Binder edits against a bacterial DUF4258 domain-containing protein

Target sequence: MSREIDGKTDSGRAGTARSKSMNLPLPDDPLSFIQECVRSRRMFWTYHVNMRMDRRSIARRTILDAVESYAIIESYPDDKYLPSYLVWMTLDGEFIHALFAVDVADRTVRVVTAYRPQPLEWTPDMKRRNPR

Starting minibinder: SLKEEALKKSEDLLKDIAKEEGQDFEDYKLLDFSRKGRKFKVTFIDKKAGDIVTIYLNLPPGDDERNIEIEGFQILEAPF

The predicted pose of the binder on its target:
């Protein structure tokens, strides 16, 4: 269920959305923000993603080297911790999805999850979910 | 101690990081340790490649230092 149920309990939403890290807005251009952070290595690898990528044989270098191919395929600006974006990427004929959480104040991104999209769950370009 | 436990867990993770980076764990040197409240930051430098690895940990509420958790890490590559 979406947490879009009107947050009447959140009086801070009357004007500009406020993050817990001070009055920061969402990124103006999330894709560019993410790519700049990746090019500059302003990245935080969560413990969870590190363990999962190792098991899935996804090298951190693959995510780094694919940066120019990034495309946002899903957006979660209302995530309760940090706004997050599901990013599609390709390198050497393979596809990877990675969830980036964006910390505008720190000018960093967090890699929260990464996986190879399953063909039965995604369209052939790997950018949209298949209906069930 | 809290510091000893944080360092132990950080070194265990660093071994995995070094393996993926193709480096020997023995090439890393502890560069810095800092604590702010329940948060810990441990920084290592790869003396051979010059990369800096920073590992972030927290102590959840409670009194058991063995519950220190790794939040994640950053790798800053040397500008060569």
């Amino acid at each position: 269920m979406s947490r879009e149920i009107d947050g009447k309990t959140d009086s801070g939403r009357a004007g500009t959305a406020r993050s817990k890290s001070m009055n920061l807005p969402l990124p103006d251009d999330p894709l560019s923000f993410i790519q700049e952070c990746v090019r500059s290595r302003r990245m935080f690898w969560t413990y969870h993603v590190n363990m999962r990528m190792d098991r899935r044989s996804i090298a951190r270098r693959t995510i780094l080297d694919a940066v120019e191919s990034y495309a946002i395929i899903e957006s979660y600006p209302d995530d309760k911790y940090l706004p997050s974006y599901l990013v599609w990427m390709t390198l050497d004929g393979e596809f990877i999805h990675a969830l980036f959480a964006v910390d505008v104040a720190d000018r960093t991104v967090r890699v929260v999850t990464a996986y190879r999209p399953q063909p039965l769950e995604w369209t052939p370009d790997m950018k949209r979910r298949n209906p069930r | 101690s809290l510091k000893e436990e944080a360092l132990k867990k950080s070194e265990d993770l660093l071994k995995d990081i070094a393996k993926e980076e193709g480096q020997d764990f023995e090439d890393y040197k502890l560069l810095d340790f800092s604590r702010k409240g329940r948060k810990f930051k441990v920084t290592f430098i790869d003396k051979k490649a010059g990369d800096i690895v920073t590992i972030y940990l927290n102590l959840p509420p409670g009194d058991d230092e063995r519950n220190i958790e790794i939040e994640g890490f950053q790798i800053l590559e040397a500008p060569f």

All structures and binding outcomes here are computed predictions, not laboratory measurements.

Q: How does the binder variant E20→N + D46→F compare with the starting design?

A: It scores above the start and becomes the incumbent. In the first helix, N20 still rests against target R60 but gives up glutamate's salt bridge and hydrogen bond. Binder L13 gains contact with target Y47, and binder I17 a backbone hydrogen bond to R60. Position 46, on the second strand, has no lasting target contact before or after. Either edit could be responsible.

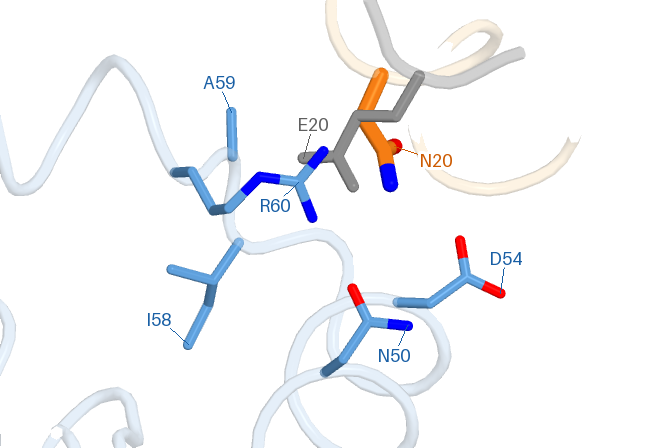
E20→N near target I58, A59 and R60, with the old side chain gray, the new one orange and target residues blue. The close-ups each come from a single predicted structure, whose polar contacts are dashed; the text follows the consensus of the predictions, so the two can differ.

Q: What follows from F73→A + Q74→E, on the fourth strand?

A: Predicted binding is greatly reduced, and no reliable complex emerges. In the incumbent, F73 pairs its backbone with target W45 and lies against W45, N50 and R60, while Q74 touches target F44. Lost ring packing or a new charge beside F44 could matter, but the pair does not separate them.

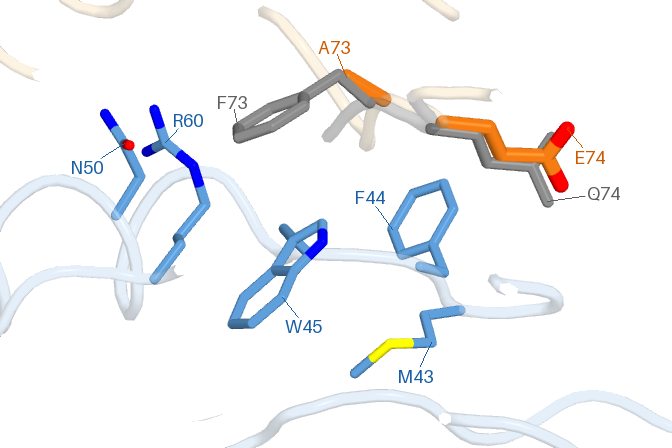
F73→A + Q74→E overlaid on the earlier pose, near target F44, W45, N50 and R60.

Q: How does I70→Y + E71→F fare, on the same strand?

A: It ranks far lower, with its placement uncertain. I70 ordinarily leans on target Y47, and E71 hydrogen-bonds to that residue backbone to backbone. The aromatic replacements may be too bulky for this close pairing.

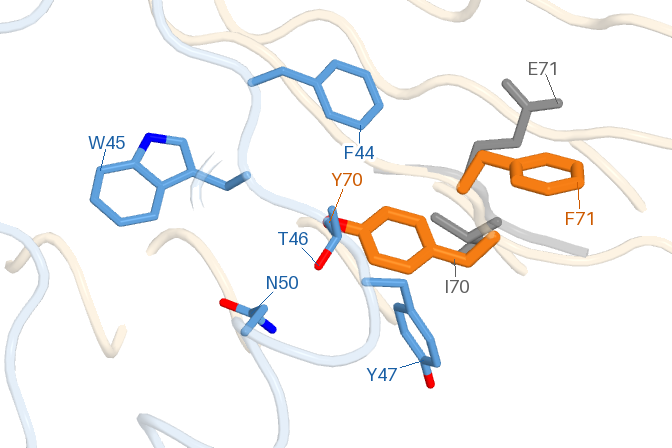
I70→Y + E71→F overlaid on the earlier pose, near target F44, T46 and Y47.

Q: And E21→W + I70→Y?

A: This variant scores far below the incumbent and cannot be positioned confidently. Tryptophan cannot keep the salt bridge from helix residue E21 to target R60. Tyrosine again replaces the isoleucine against target Y47, which casts suspicion on it without isolating its effect.

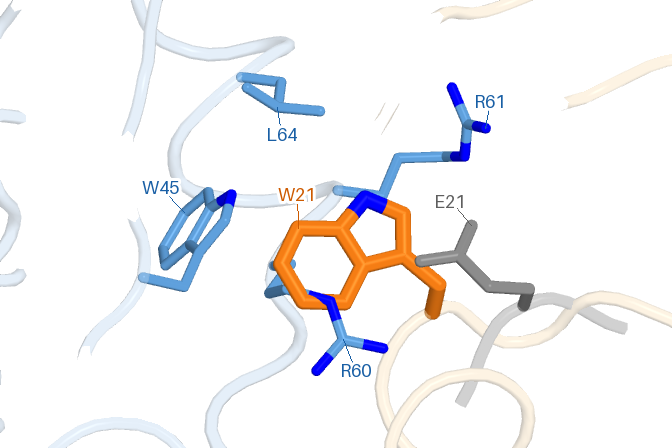
E21→W overlaid on the earlier pose, near target W45, R60, R61 and L64.

Q: What does F73→M + E77→V do?

A: It sharply reduces predicted binding, leaving no dependable pose. A flexible chain replaces the ring against target W45, N50 and R60, and valine removes the loop charge that pairs with target R41. Losing that salt bridge is one plausible cause.

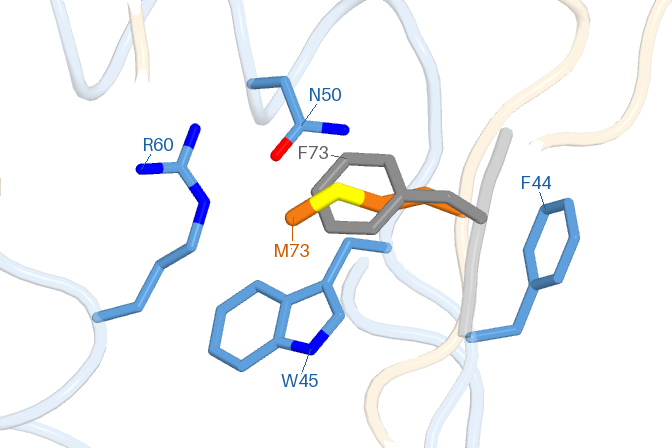
F73→M beside target F44, W45, N50 and R60.

Q: Where does E71→D + I75→V rank?

A: It ranks lower than the incumbent. Both edits shorten fourth-strand side chains. D71 keeps the backbone bond to target Y47; I75 grazes target R41 and R60, whereas V75 grazes only R41. These small differences do not clearly explain the loss.

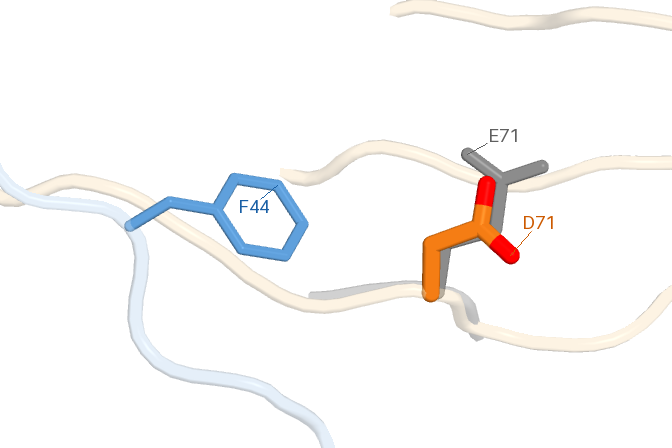
E71→D beside target F44.

Q: What is the effect of N20→E + F46→N?

A: Predicted binding is essentially unchanged, so the incumbent stays. E20 recovers its salt bridge and hydrogen bond with target R60, binder I17 loses its bond to R60, and binder Q74 gains one to the backbone of target M43. Position 46 remains out of steady contact. Since this variant differs from the start only at 46, the earlier gain may owe more to removing D46 than to adding N20.

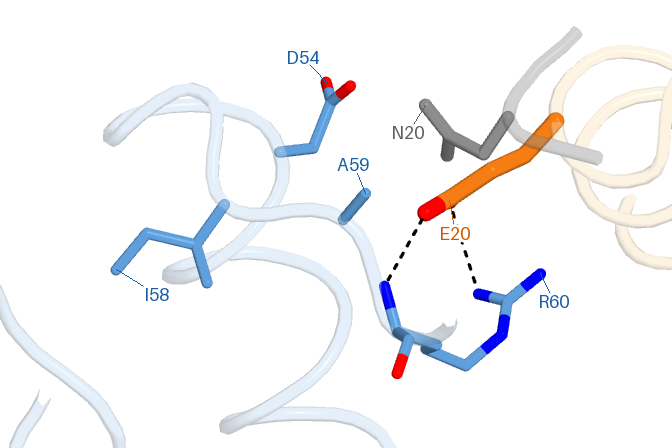
N20→E beside target D54, I58, A59 and R60.

Q: How does E21→D + E71→W compare?

A: It falls far below the incumbent, without a trustworthy pose. Aspartate keeps the charge of E21 but may not reach target R60, and tryptophan may crowd the backbone pairing with target Y47.

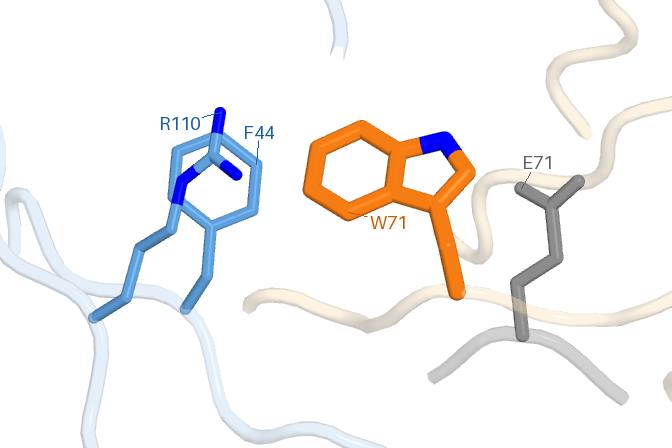
E71→W beside target F44 and R110.

Q: What comes of D16→V + F73→A?

A: Predicted binding is greatly improved, and both edits are carried forward. Where D16 only brushes target M51, V16 packs from the helix against M51 and D54, plausibly helped by removing a negative charge near that aspartate. A73 keeps the backbone bond to target W45 without the ring's packing. Binder E77 gains a salt bridge to target R60, while binder I17 and Q74 lose their contacts with target R60 and F44, respectively. The ring is thus dispensable here: the earlier loss with A73 may reflect Q74→E or the absence of V16.

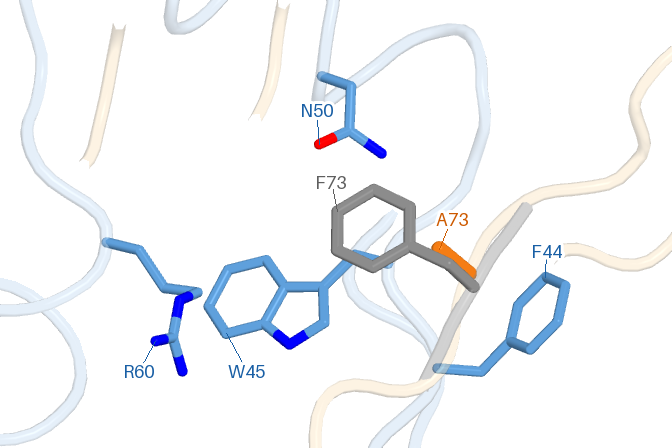
F73→A beside target F44, W45, N50 and R60.

Q: How does N20→W + E71→L score?

A: Far below the new incumbent, with no convincing placement. N20 now hydrogen-bonds to the backbone of target I58 and R60, a snug polar arrangement that tryptophan probably cannot reproduce. Leucine could in principle keep the backbone bond to target Y47, so its role is unclear.

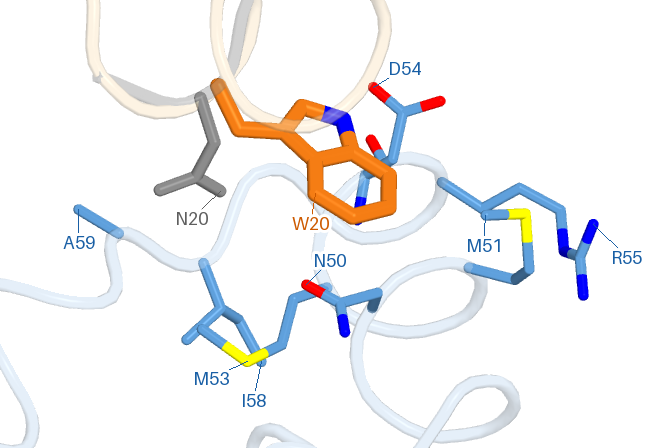
N20→W overlaid on the earlier pose, near target M53, D54, I58 and A59.

Q: What about D12→E + F80→N?

A: The variant ranks higher and becomes the incumbent. Neither position 12, in the first helix, nor position 80, at the chain's end, holds a steady target contact before or after. The contacts do not explain this gain.

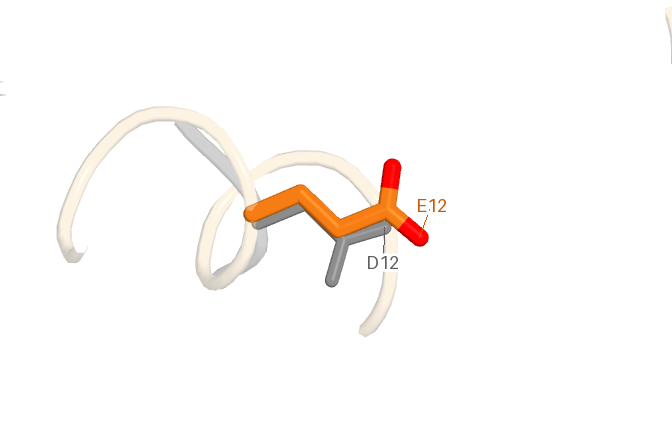
D12→E, with no target residue close enough to draw.

Q: What happens with N20→D + E77→Q?

A: Predicted binding is much reduced, and the pose becomes unreliable. Aspartate lacks the amide donor that N20 can offer the backbone around target I58 and R60. Glutamine removes the charge with which E77 now bridges to target R41, R60 and R61. Both edits roughly preserve size, which points to chemistry rather than bulk.

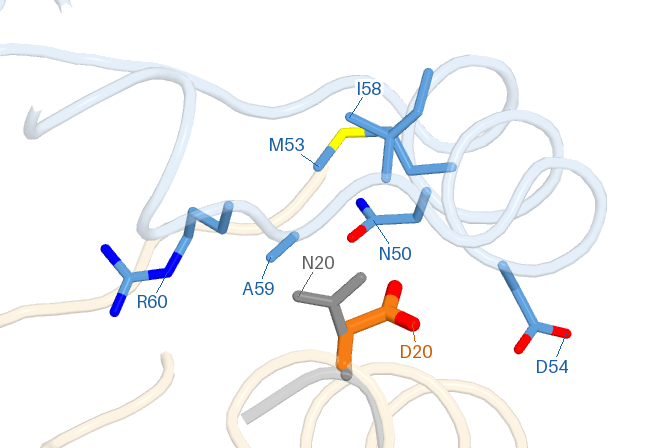
N20→D overlaid on the earlier pose, near target D54, I58, A59 and R60.

Q: Where does E21→M + E77→Q stand?

A: It ranks far lower and finds no assured pose. Both replaced glutamates form salt bridges with target R60, and E77 also with R41 and R61. Neutral side chains probably leave this positive patch poorly matched.

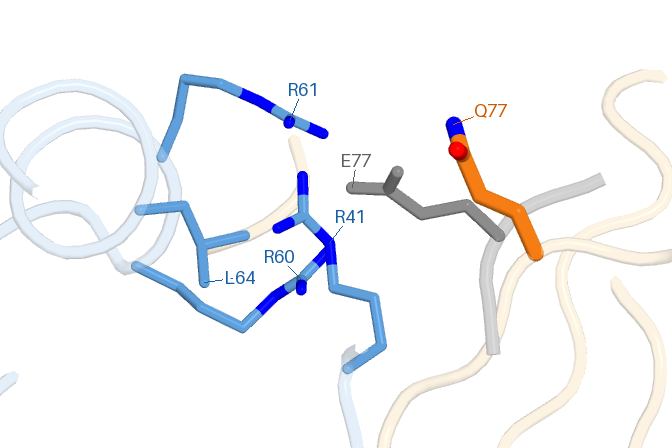
E77→Q overlaid on the earlier pose, near target R41, R60 and R61.

Q: What results from V16→E + A73→L?

A: The variant scores far below the incumbent, and its position on the target is uncertain. Glutamate puts a negative charge where valine meets target M51 and D54, inviting repulsion. Leucine may also crowd the backbone pairing with target W45.

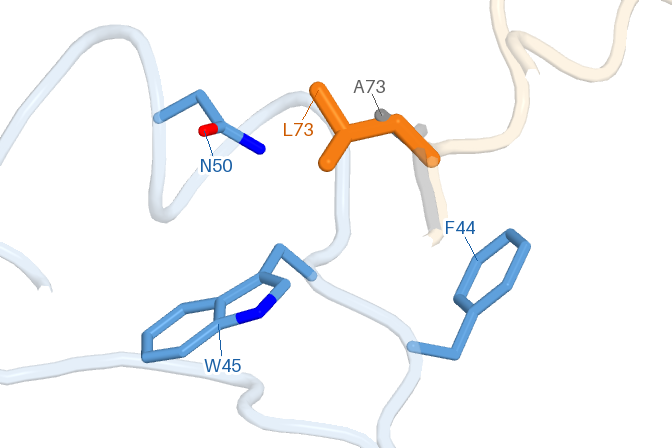
A73→L beside target F44, W45 and N50.

Q: How does E21→F + E77→R perform?

A: Predicted binding is heavily reduced, with no credible complex. Neither replacement can keep the glutamates' salt bridges, and R77 would face like charges on target R41, R60 and R61. This again suggests that the patch favors acidic partners.

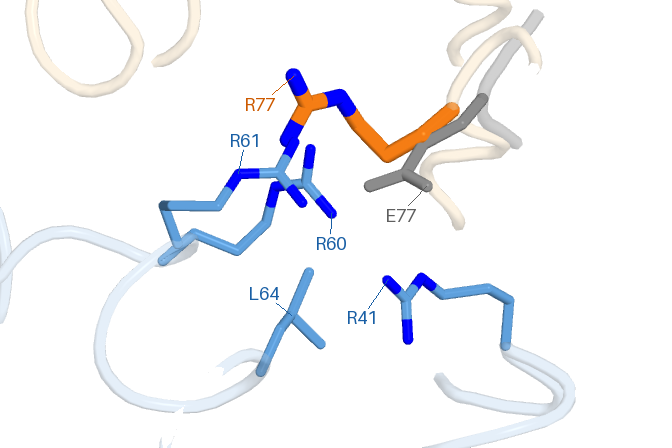
E77→R overlaid on the earlier pose, near target R41, R60 and R61.

Q: And I70→M + I75→R?

A: It ranks much lower, lacking a reliable placement. In the incumbent, I70 rests on target Y47 and I75 on target W45 and R60. Methionine may fit less firmly, while arginine brings positive charge beside R60 in place of nonpolar packing.

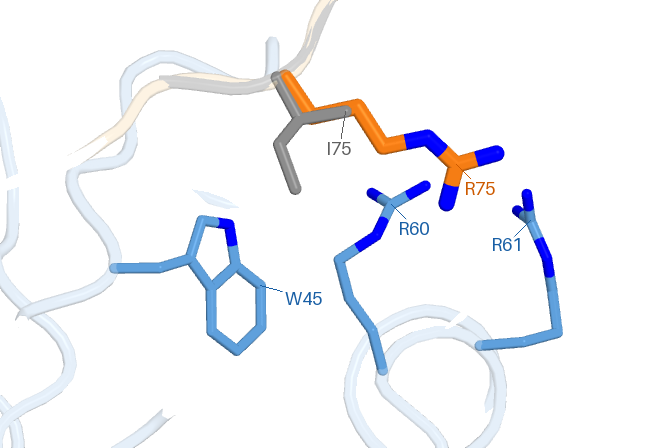
I75→R overlaid on the earlier pose, near target W45, R60 and R61.

Q: What does G72→F + A73→I bring?

A: It scores far below the incumbent. F72 reaches target F44 and R110, where glycine only skims the target strand. I73 keeps its backbone bond and adds packing against target W45, and binder L13 gains contact with target Y47. However, binder N20 loses its contact with target A59 and its bond to R60, and binder I75 leaves W45. Added bulk on the strand may shift the binder away from more useful contacts.

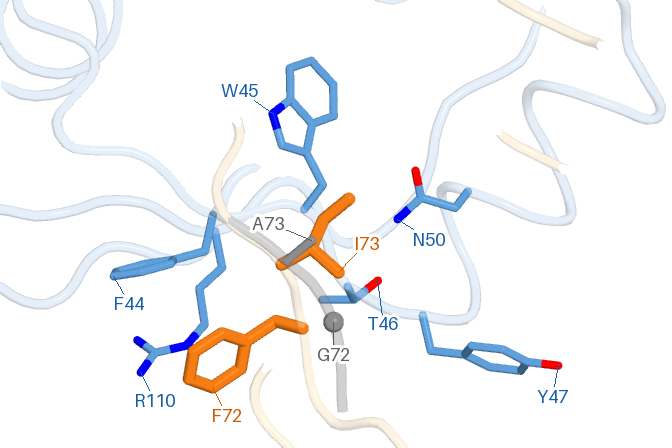
G72→F + A73→I beside target F44, W45, Y47 and R110.

Q: How does N20→E + A73→F, which restores two starting residues, compare?

A: Predicted binding is greatly reduced. F73 regains its packing against target W45, N50 and R60, and E20 its salt bridge to R60, but E20 also sits near the like charge of target D54 and lacks asparagine's bonds to the target backbone. Binder L13 loses target N50, and binder V16 loses M51 and D54. Both restored residues are tolerated earlier, so the cost may lie in disturbing the helix's newer fit.

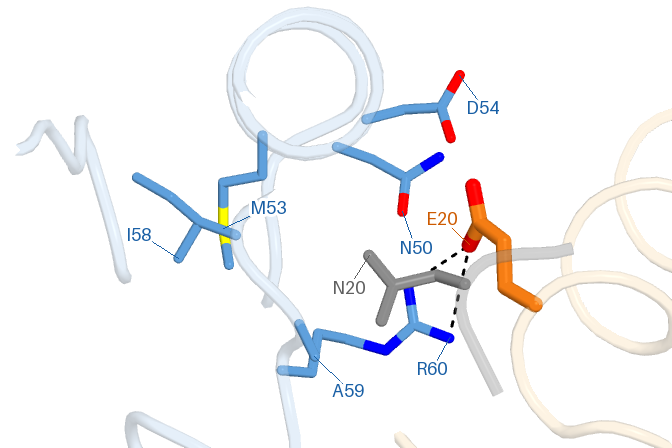
N20→E beside target D54, I58, A59 and R60.

The best design overall carries D12→E + D16→V + E20→N + D46→F + F73→A + F80→N and ranks far higher than the start, with a confidently predicted interface.

Final sequence: SLKEEALKKSEELLKVIAKNEGQDFEDYKLLDFSRKGRKFKVTFIFKKAGDIVTIYLNLPPGDDERNIEIEGAQILEAPN

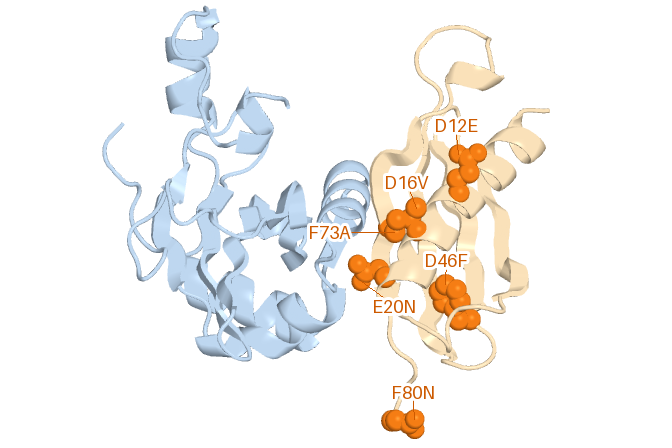
The final complex, with the target pale blue, the binder pale orange and side chains that differ from the start as orange spheres.

The predictions favor a binder whose fourth strand pairs with target Y47 and W45 through the backbone at positions 71 and 73. Around that pairing, binder I70 packs against target Y47, I75 against W45 and R60, and Y56 against F44. Small residues at 72 and 73 suit the final arrangement, and every variant replacing E71 ranks lower, though always alongside another edit.

On the binder's helix, they favor nonpolar L13 and V16 against target N50, M51 and D54, positive K19 paired with D54, and a neutral amide at 20 for the backbone of target I58 and R60. Acidic side chains suit binder positions 21 and 77, with E21 meeting target R60 and E77 meeting R41, R60 and R61.

The predictions argue against neutralizing or reversing those acids, bringing positive charge to the arginine patch, placing negative charge near target D54, and adding bulk along the paired strand. Because the edits come in pairs, each single-position preference remains an inference.